# An antibody Fv against a DJ-1/PfpI family protein

Our target is a DJ-1/PfpI family protein from Pseudomonas aeruginosa.

Target sequence: MPEPRLIACLIYPDVMSLDVTGPLQVFASANVERQRQGLPPFYRIQVLGERSEAVPSSAGIRICADLAWRDCPPESLDTLLVPGGLGVEAQTRNADLLAWLKAAEPCIRQLGSVCS

Starting VH and VL, each numbered sequentially: VH: EVQLQESGPSLVKPSQTLSLTCSVTGDSISIYAWSWIRKFPGNKLEYMGYITRRGDSYYHPSLKSRISITRDTSKNQHYLQLSSVTTEDTATYYCANPSAIYWGEGTLVTVSA VL: DIVLTQSPATLSVTPGDSVSLSCRASQSVSKTLHWYQQKSHESPRLLIKYASSLESGIPSRFSGSGSGTDFTLSINSVETEDFGMYFCQQGEDKLPTFGGGTKLEIK

Predicted structure:
Amino acid sequence: MPEPRLIACLIYPDVMSLDVTGPLQVFASANVERQRQGLPPFYRIQVLGERSEAVPSSAGIRICADLAWRDCPPESLDTLLVPGGLGVEAQTRNADLLAWLKAAEPCIRQLGSVCS
Amino acid sequence: EVQLQESGPSLVKPSQTLSLTCSVTGDSISIYAWSWIRKFPGNKLEYMGYITRRGDSYYHPSLKSRISITRDTSKNQHYLQLSSVTTEDTATYYCANPSAIYWGEGTLVTVSA
Amino acid sequence: DIVLTQSPATLSVTPGDSVSLSCRASQSVSKTLHWYQQKSHESPRLLIKYASSLESGIPSRFSGSGSGTDFTLSINSVETEDFGMYFCQQGEDKLPTFGGGTKLEIK
């Protein structure tokens, strides 16, 4: 019996909201179709941020992180999505986040960036 | 909730291969990626190695010639094999996820003639 | 290998005391340093991750600080269930290493 694949999306201040919601909606729609068939979901979706709180996007809407990235074991991930946005440059200077990403890369099936 | 259970012989003779199994129940974070950690007499901990979700293995350099960490995802089991054991391999062996958040109960393995 | 040196090797205290345990790394591990507690006949339990982030379910009397090579685990008002071994672990390299441990004992 296959387990759901863990799909995580990292968010940060001034993230491009479409780069978050677009890809995640594709995974969510697959789960909806599985539910219509009475089957277990394909995916478990989590939004990761610096803290479990609302994060402002560049579109003016807030996106809630489900979990702080420090609380997500990197080896648990199937897929990690790193969206673009005006705030990405600040994240390149976040040494703890970069160390976490370095630990995650060899463990995950798929690491992806999203551009708009 | 993740549950981890080590199993295997508690006594192994020198020069033989030590073989341990870890059975996993719970969510997906513990099914594919796995580590083995041992505690020697005298309270020293050694991270022996781990296998990733993609199947890549990373081993302690001192063990690399005689260690194998493998898995069977259809059985939710992970395996440790340590060849050519000596009395210096006597330790309590733990299975754990690679981030070492979830630990098994540990099993004492004694290497003695 | 990144060597972690813990001090003191043993720390004898009375319940209610506040204590600090030291972990020094042979080279920088940035903030990728974690703290574990192991009581007699139990498996290690994660207390602090990434130098200062408290693991869920761990009492707030535990705290961590440090970066680079010098790290401290602090326990404010030690309780009787806190006695046991404490280990630091670096996760900067692909292969983690552990410190030699500090034994926290009564009196």

Every structure here is computer-generated, and every effect on binding is predicted from those structures rather than measured.

## CDR-H1 and the light-chain loops

We begin with VH p.Ser28Thr, in CDR-H1, where the serine just grazes target Glu3. As a result of this edit, predicted affinity falls, and we keep the starting design as the parent. The variant cannot be placed reliably on the target. Threonine adds only a methyl group, and so faint a contact does not explain the loss.

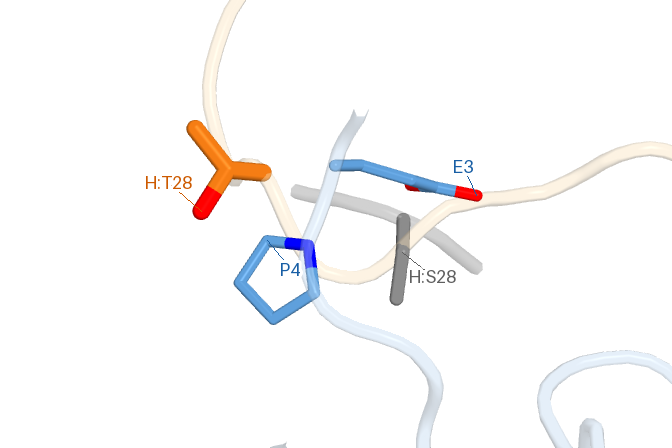
VH p.Ser28Thr, laid onto the parent's pose near target Glu3 and Pro4, with the old side chain gray, the new one orange and target residues blue. Each close-up shows one of several predicted models, with close polar atoms joined by dashes; the text goes by what most predictions agree on, which may be fewer bonds.

Over in CDR-L2, VL p.Ser53Lys replaces a serine that brushes target Arg70. In this variant, predicted recognition of the target is poorer, so the parent stays. Again we get no dependable binding position. A long, positive side chain may be unwelcome beside an arginine.

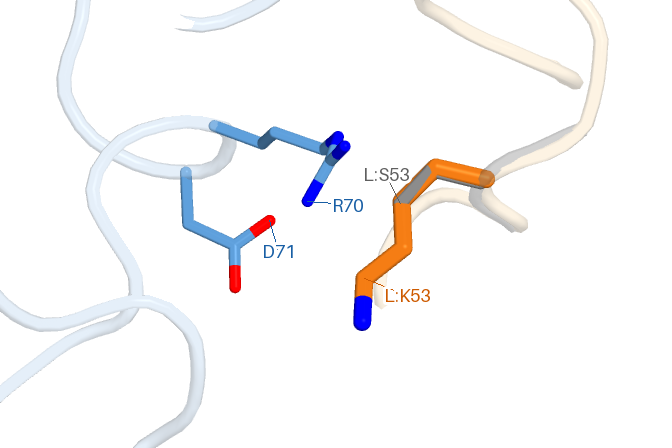
VL p.Ser53Lys, laid onto the parent's pose, with target Arg70 and Asp71.

VL p.Lys31Ser takes us to CDR-L1, where the lysine rests against Asp96 in a target helix. When binding is evaluated, the edit is predicted to help, and this variant becomes the parent. Serine hydrogen-bonds to Asp96 through both backbone and side chain. Elsewhere, VH Thr52 gains a hydrogen bond to the backbone of target Pro106, VH Arg53 reaches target Arg109, and VL Tyr50 meets target Trp69. Notice that the lysine, despite its charge, formed no salt bridge. A shorter residue probably lets the loop settle closer to the aspartate.

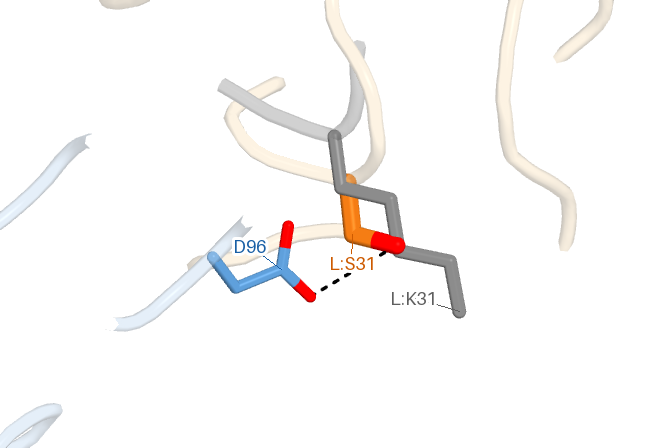
VL p.Lys31Ser beside target Asp96.

Back in CDR-H1, VH p.Asp27Glu lengthens an acidic side chain that only skims target Glu3. Relative to the parent, it is predicted to bind about the same, and we leave it behind. The glutamate makes no persistent contact, which suggests that the aspartate's light touch contributes little.

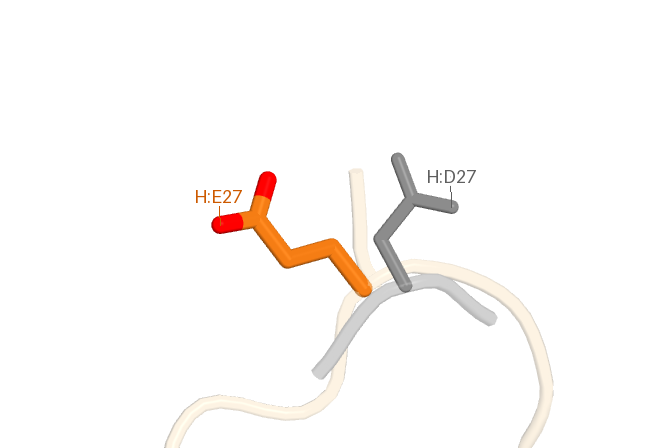
VH p.Asp27Glu, with no target residue close enough to be drawn.

## CDR-H3 and the VL surface

Now consider VH p.Pro98Asn, in CDR-H3, where the proline lies against target Glu75. With this edit, the binder is predicted to grip the target less well, and the parent is unchanged. The Fv sits differently, with the asparagine only loosely touching target Glu75, Ala103, Pro106 and Cys107. VH Tyr32 picks up Glu75, but VH Ala33 leaves it for Pro106 and Cys107, while VH Thr52 loses both its Pro106 hydrogen bond and its Cys107 contact. The rearrangement seems to cost more than it returns.

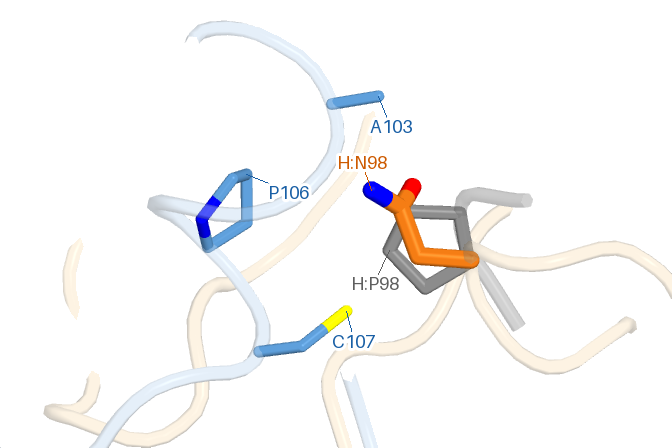
VH p.Pro98Asn, with the old binder laid onto the new pose, near target Ala103, Pro106 and Cys107.

VL p.Lys49Phe edits a framework lysine that leans on target Arg70 and Asp71 and forms a salt bridge with the latter. Our model estimates that this diminishes binding sharply, so we keep the lysine. No credible arrangement of the complex emerges. A phenyl ring has no charge to offer the aspartate, and the missing salt bridge is the likely cause.

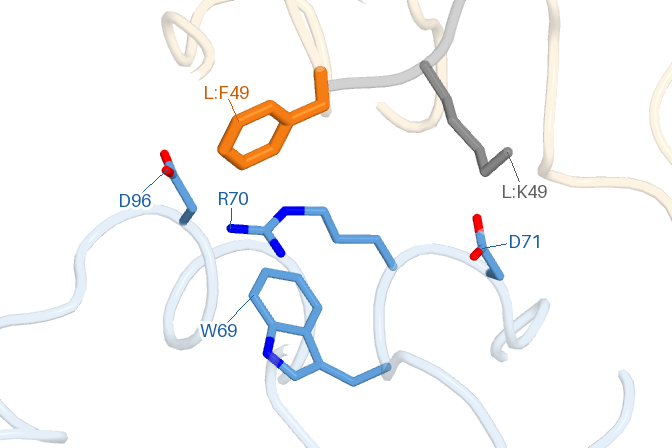
VL p.Lys49Phe with target Trp69, Arg70, Asp71 and Asp96.

In CDR-L3, VL p.Glu92Asp shortens a glutamate that makes glancing contact with target Ala99 and Lys102. Predicted affinity is neither gained nor lost as a result, and the parent stands. The aspartate grazes only Ala99, and VL Lys49 drops its contact with target Arg70. Apparently neither the reach to Lys102 nor that Arg70 contact matters much.

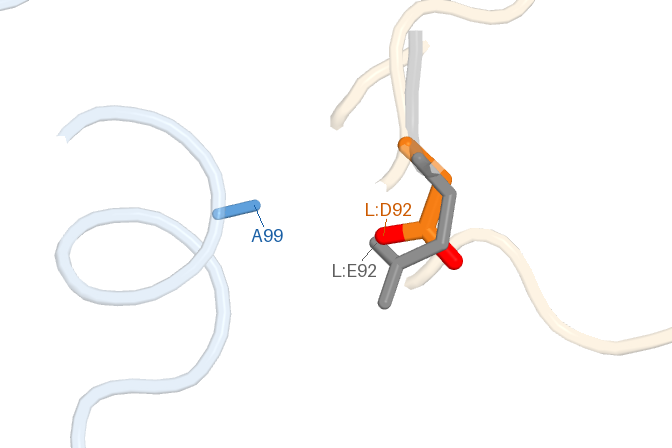
VL p.Glu92Asp beside target Ala99.

With VL p.Lys49Trp, we return to the lysine that pairs with target Asp71. In this variant, modelled recognition is far poorer, and the edit is dropped. The placement on the target is unreliable here too. Tryptophan offers a broad surface and a hydrogen-bond donor, but these seem to be no substitute for a positive charge.

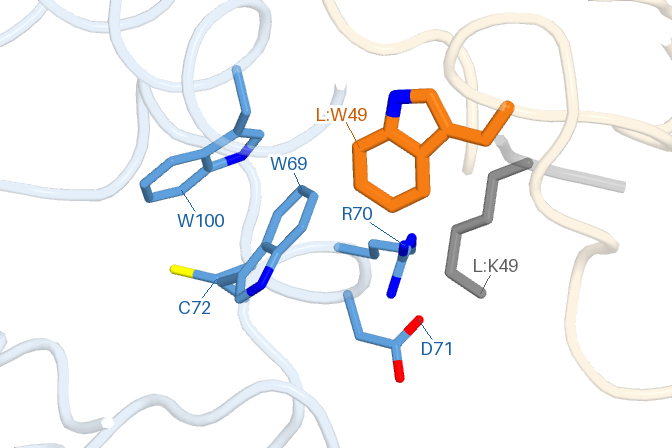
VL p.Lys49Trp with target Trp69, Arg70, Asp71, Cys72 and Trp100.

VH p.Asn97Lys changes a CDR-H3 asparagine that hydrogen-bonds to target Glu75. The evaluation predicts that it hurts binding badly, so the asparagine stays. We get no trustworthy docked structure. Lysine and glutamate look like natural partners, but Glu75 is already surrounded by VH Ala33, Pro98 and Ser99. Plausibly, a short hydrogen-bonding side chain fits here and a long one does not.

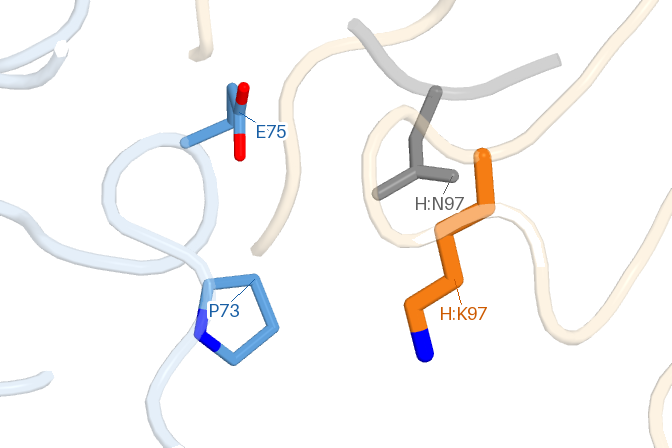
VH p.Asn97Lys with target Pro73 and Glu75.

One residue along, VH p.Pro98Phe puts an aromatic ring in place of the proline resting on target Glu75. Relative to the parent, this variant is predicted to bind worse, and it is not kept. Unlike proline, phenylalanine has a backbone NH, and its backbone now hydrogen-bonds to Glu75. The residue also settles against target Ala103, Pro106 and Cys107. Yet the Fv moves, with the same exchanges at VH Tyr32, Ala33 and Thr52 that we saw for asparagine. Those may outweigh the local gains.

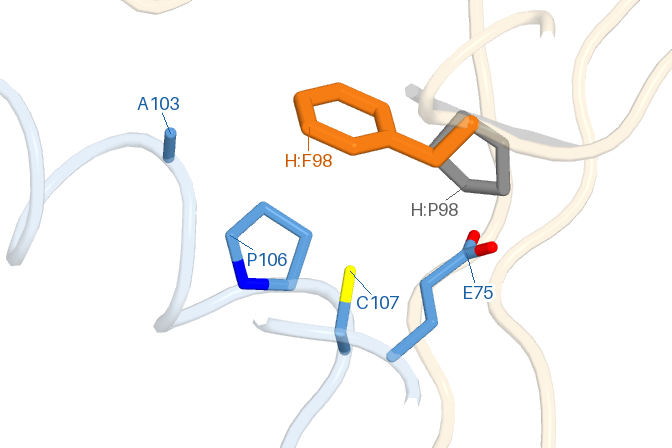
VH p.Pro98Phe, with the old binder laid onto the new pose, near target Glu75, Ala103, Pro106 and Cys107.

## Facing target Trp69, Arg70 and Asp71

VL p.Lys49Asp reverses the charge of the residue salt-bridged to target Asp71. With this edit, the binder's predicted grip is far weaker, and we stay with the parent. The complex has no well-defined geometry. Two facing aspartates should repel, but the uncharged aromatics also fare very poorly, so the common explanation is probably the loss of the lysine's salt bridge.

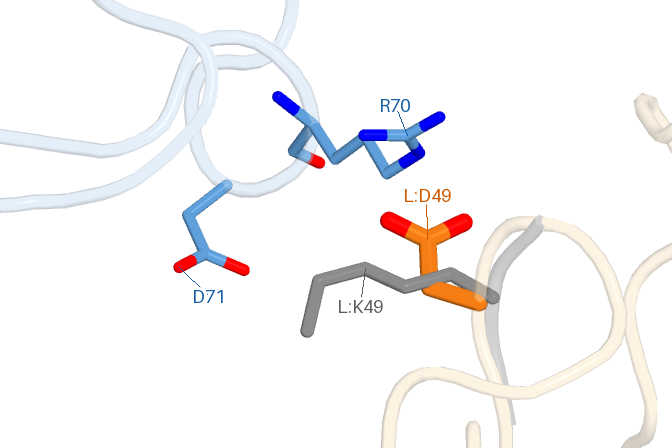
VL p.Lys49Asp, laid onto the parent's pose, with target Arg70 and Asp71.

Next door in CDR-L2, VL p.Tyr50Asn replaces a tyrosine that lies against target Trp69 and Arg70. Our model estimates a steep drop in binding, and the tyrosine is retained. The variant finds no convincing seat on the target. Asparagine is polar but small, and presumably cannot cover the surface that the ring does.

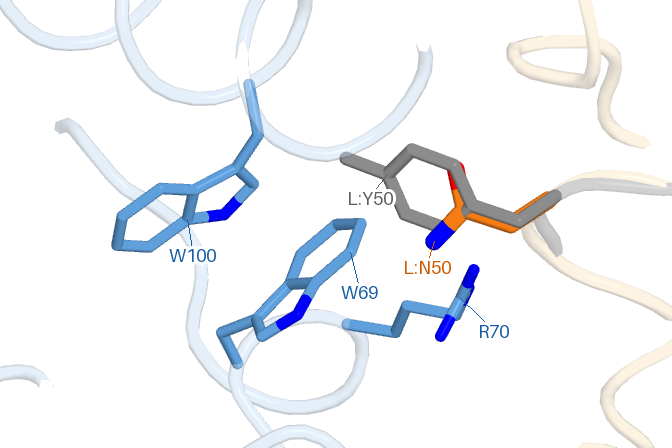
VL p.Tyr50Asn, laid onto the parent's pose, with target Trp69, Arg70 and Trp100.

VL p.Tyr50Arg swaps that same ring, on target Trp69 and Arg70, for a long, charged side chain. As a result, much of the predicted affinity is lost, and the parent carries on. How this variant would sit is also uncertain. Arginine brings a positive charge toward Arg70 and, like asparagine, lacks an aromatic ring, so size alone does not seem to be enough.

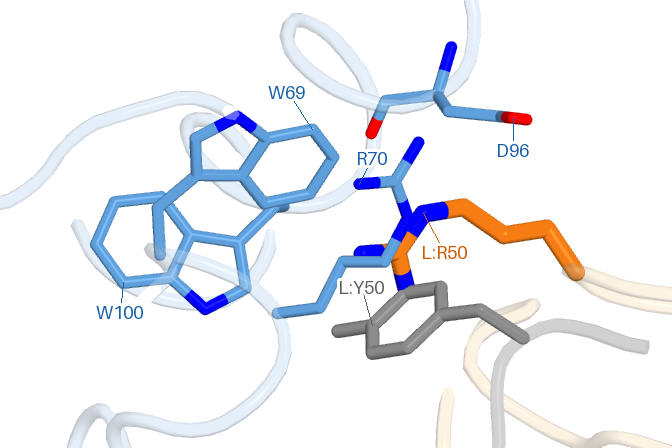
VL p.Tyr50Arg with target Trp69, Arg70, Asp96 and Trp100.

## The heavy chain around target Glu75

VH p.Pro98Arg brings us back to the CDR-H3 proline against target Glu75. In this variant, predicted recognition is better, and it becomes the new parent. Arginine stays against Glu75 and adds a backbone hydrogen bond to it, while VH Tyr32 comes to rest on target Pro73, Glu75 and Ser76. There are costs in CDR-H2: VH Thr52 and Arg54 lose hydrogen bonds to the backbone of target Pro106 and Glu105 respectively, and VH Arg53 loses touch with target Arg109.

Why arginine? No salt bridge appears, and phenylalanine also makes the backbone bond. The likelier distinction is that arginine adds contacts without displacing the Fv, whereas asparagine and phenylalanine both move it.

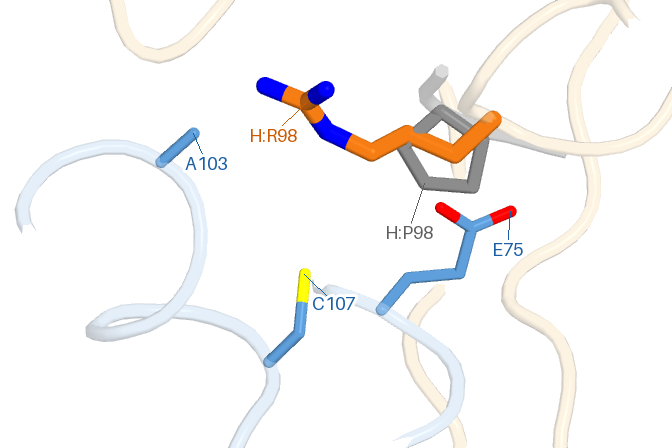
VH p.Pro98Arg with target Glu75, Ala103 and Cys107.

VH p.Tyr32Gln changes the CDR-H1 tyrosine that now spans target Pro73, Glu75 and Ser76. On evaluation, it is predicted neither to help nor to hurt binding, so we keep the tyrosine. Glutamine contacts target Glu75 and Cys107 and forms a backbone-to-backbone hydrogen bond with Glu75. VH Arg54 gains a salt bridge and a hydrogen bond with target Glu105. Meanwhile, VH Arg53 loses hydrogen bonds to the backbone of target Glu75 and Leu77 and nears the like charge of target Arg109. These trades appear to cancel.

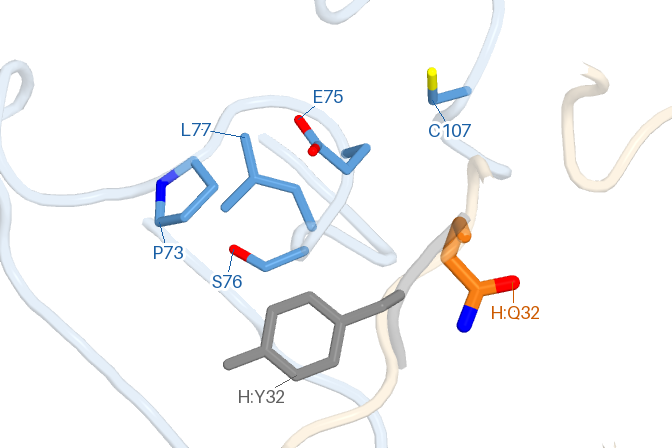
VH p.Tyr32Gln with target Pro73, Glu75, Ser76, Leu77 and Cys107.

## CDR-L2, CDR-L3 and CDR-H2

VL p.Tyr50Phe removes only the hydroxyl from the ring lying on target Trp69 and Arg70. Relative to the parent, it is expected to bind worse, and we set it aside. Phenylalanine keeps both contacts, which may be why the penalty is smaller than with asparagine or arginine. Across the interface, VH Arg53 loses its hydrogen bond to the backbone of target Glu75. The contacts do not reveal what the hydroxyl itself contributes.

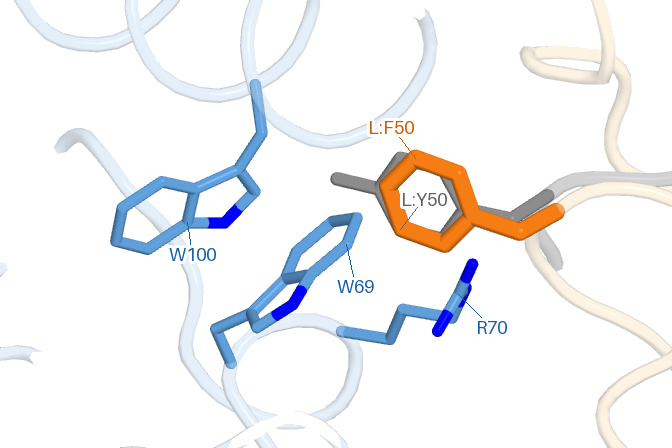
VL p.Tyr50Phe with target Trp69, Arg70 and Trp100.

VL p.Glu92Val removes the charge from the CDR-L3 residue that brushes target Ala99 and Lys102. With this edit, the binder is predicted to grip the target better, and we adopt it as the parent. Valine touches the same residues just as lightly. In CDR-L1, VL Ser30 gains a hydrogen bond to target Asp96 as VL Ser31 gives up its side-chain bond, and VH Arg53 meets target Arg109 despite their like charges. Since aspartate made no predicted difference here, shedding a negative charge near the helix bearing Asp96 may be what helps, though the contacts do not settle it.

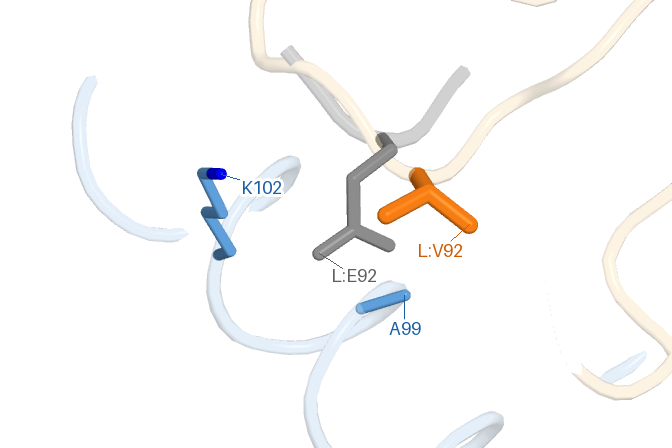
VL p.Glu92Val with target Ala99 and Lys102.

In CDR-H2, VH p.Thr52Ser trims a threonine that, in the present parent, touches target Pro106 and Cys107 and again hydrogen-bonds to the Pro106 backbone. Our model estimates essentially no change in binding, and threonine stays. Serine keeps the bond and the Pro106 contact but loses Cys107. VH Arg53 trades its target Arg109 contact and its hydrogen bonds to the backbone of target Glu75 and Ser76 for a salt bridge with target Asp78. VH Arg54 gains a bond to the target Glu105 backbone. The threonine's methyl group seems dispensable.

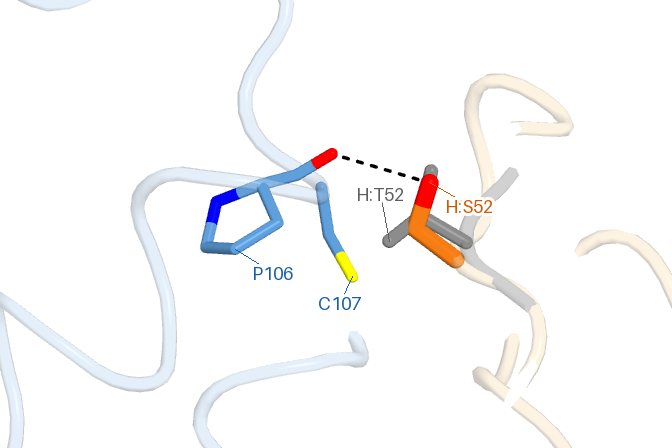
VH p.Thr52Ser with target Pro106 and Cys107.

## What this target wants

The best design combines VH p.Pro98Arg with VL p.Lys31Ser + p.Glu92Val. It is predicted to bind far better than the starting Fv, and its interface is modelled with confidence.

Its sequences are: VH: EVQLQESGPSLVKPSQTLSLTCSVTGDSISIYAWSWIRKFPGNKLEYMGYITRRGDSYYHPSLKSRISITRDTSKNQHYLQLSSVTTEDTATYYCANRSAIYWGEGTLVTVSA VL: DIVLTQSPATLSVTPGDSVSLSCRASQSVSSTLHWYQQKSHESPRLLIKYASSLESGIPSRFSGSGSGTDFTLSINSVETEDFGMYFCQQGVDKLPTFGGGTKLEIK

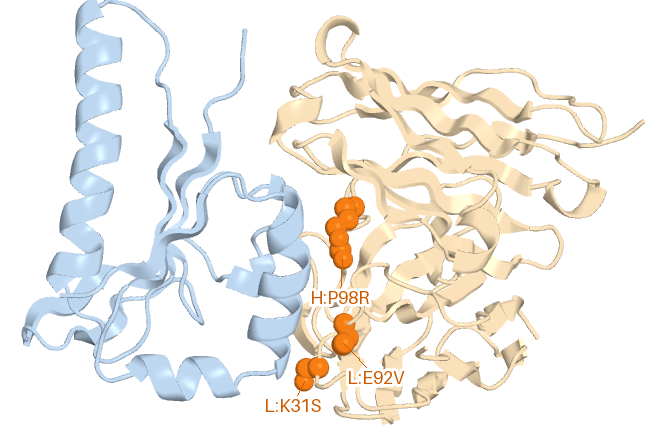
The whole final complex, with the target pale blue, the binder pale orange and side chains that differ from the start as orange spheres.

For the heavy chain, the predictions favor enclosing target Glu75 with hydrogen bonds from VH Asn97, Ser99 and the backbone of Arg98. Keep the short asparagine at VH 97 and avoid lysine. At VH 98, arginine is preferred to proline, while asparagine and phenylalanine move the Fv unfavorably. VH 32 accepts tyrosine or glutamine. In CDR-H2, either threonine or serine at VH 52 can bond to the target Pro106 backbone. VH Arg53 and Arg54 also bond to target backbone, although neither was edited.

For the light chain, the predictions favor the positive lysine at VL 49 opposite target Asp71, with no aromatic or acidic substitute. They favor tyrosine at VL 50 against target Trp69 and Arg70, where even phenylalanine falls short. Target Asp96 is best met by small polar residues and their backbone, here VL Ser30, Ser31 and Thr32, and VL 92 does better with valine than with an acid.

At the edges, they favor keeping the serines at VH 28 and VL 53 over threonine and lysine respectively, while VH 27 tolerates either acid. Above all, the predictions caution against choosing by opposite charge alone: lysine is valuable facing target Asp71, but loses out to shorter polar residues beside target Glu75 and Asp96.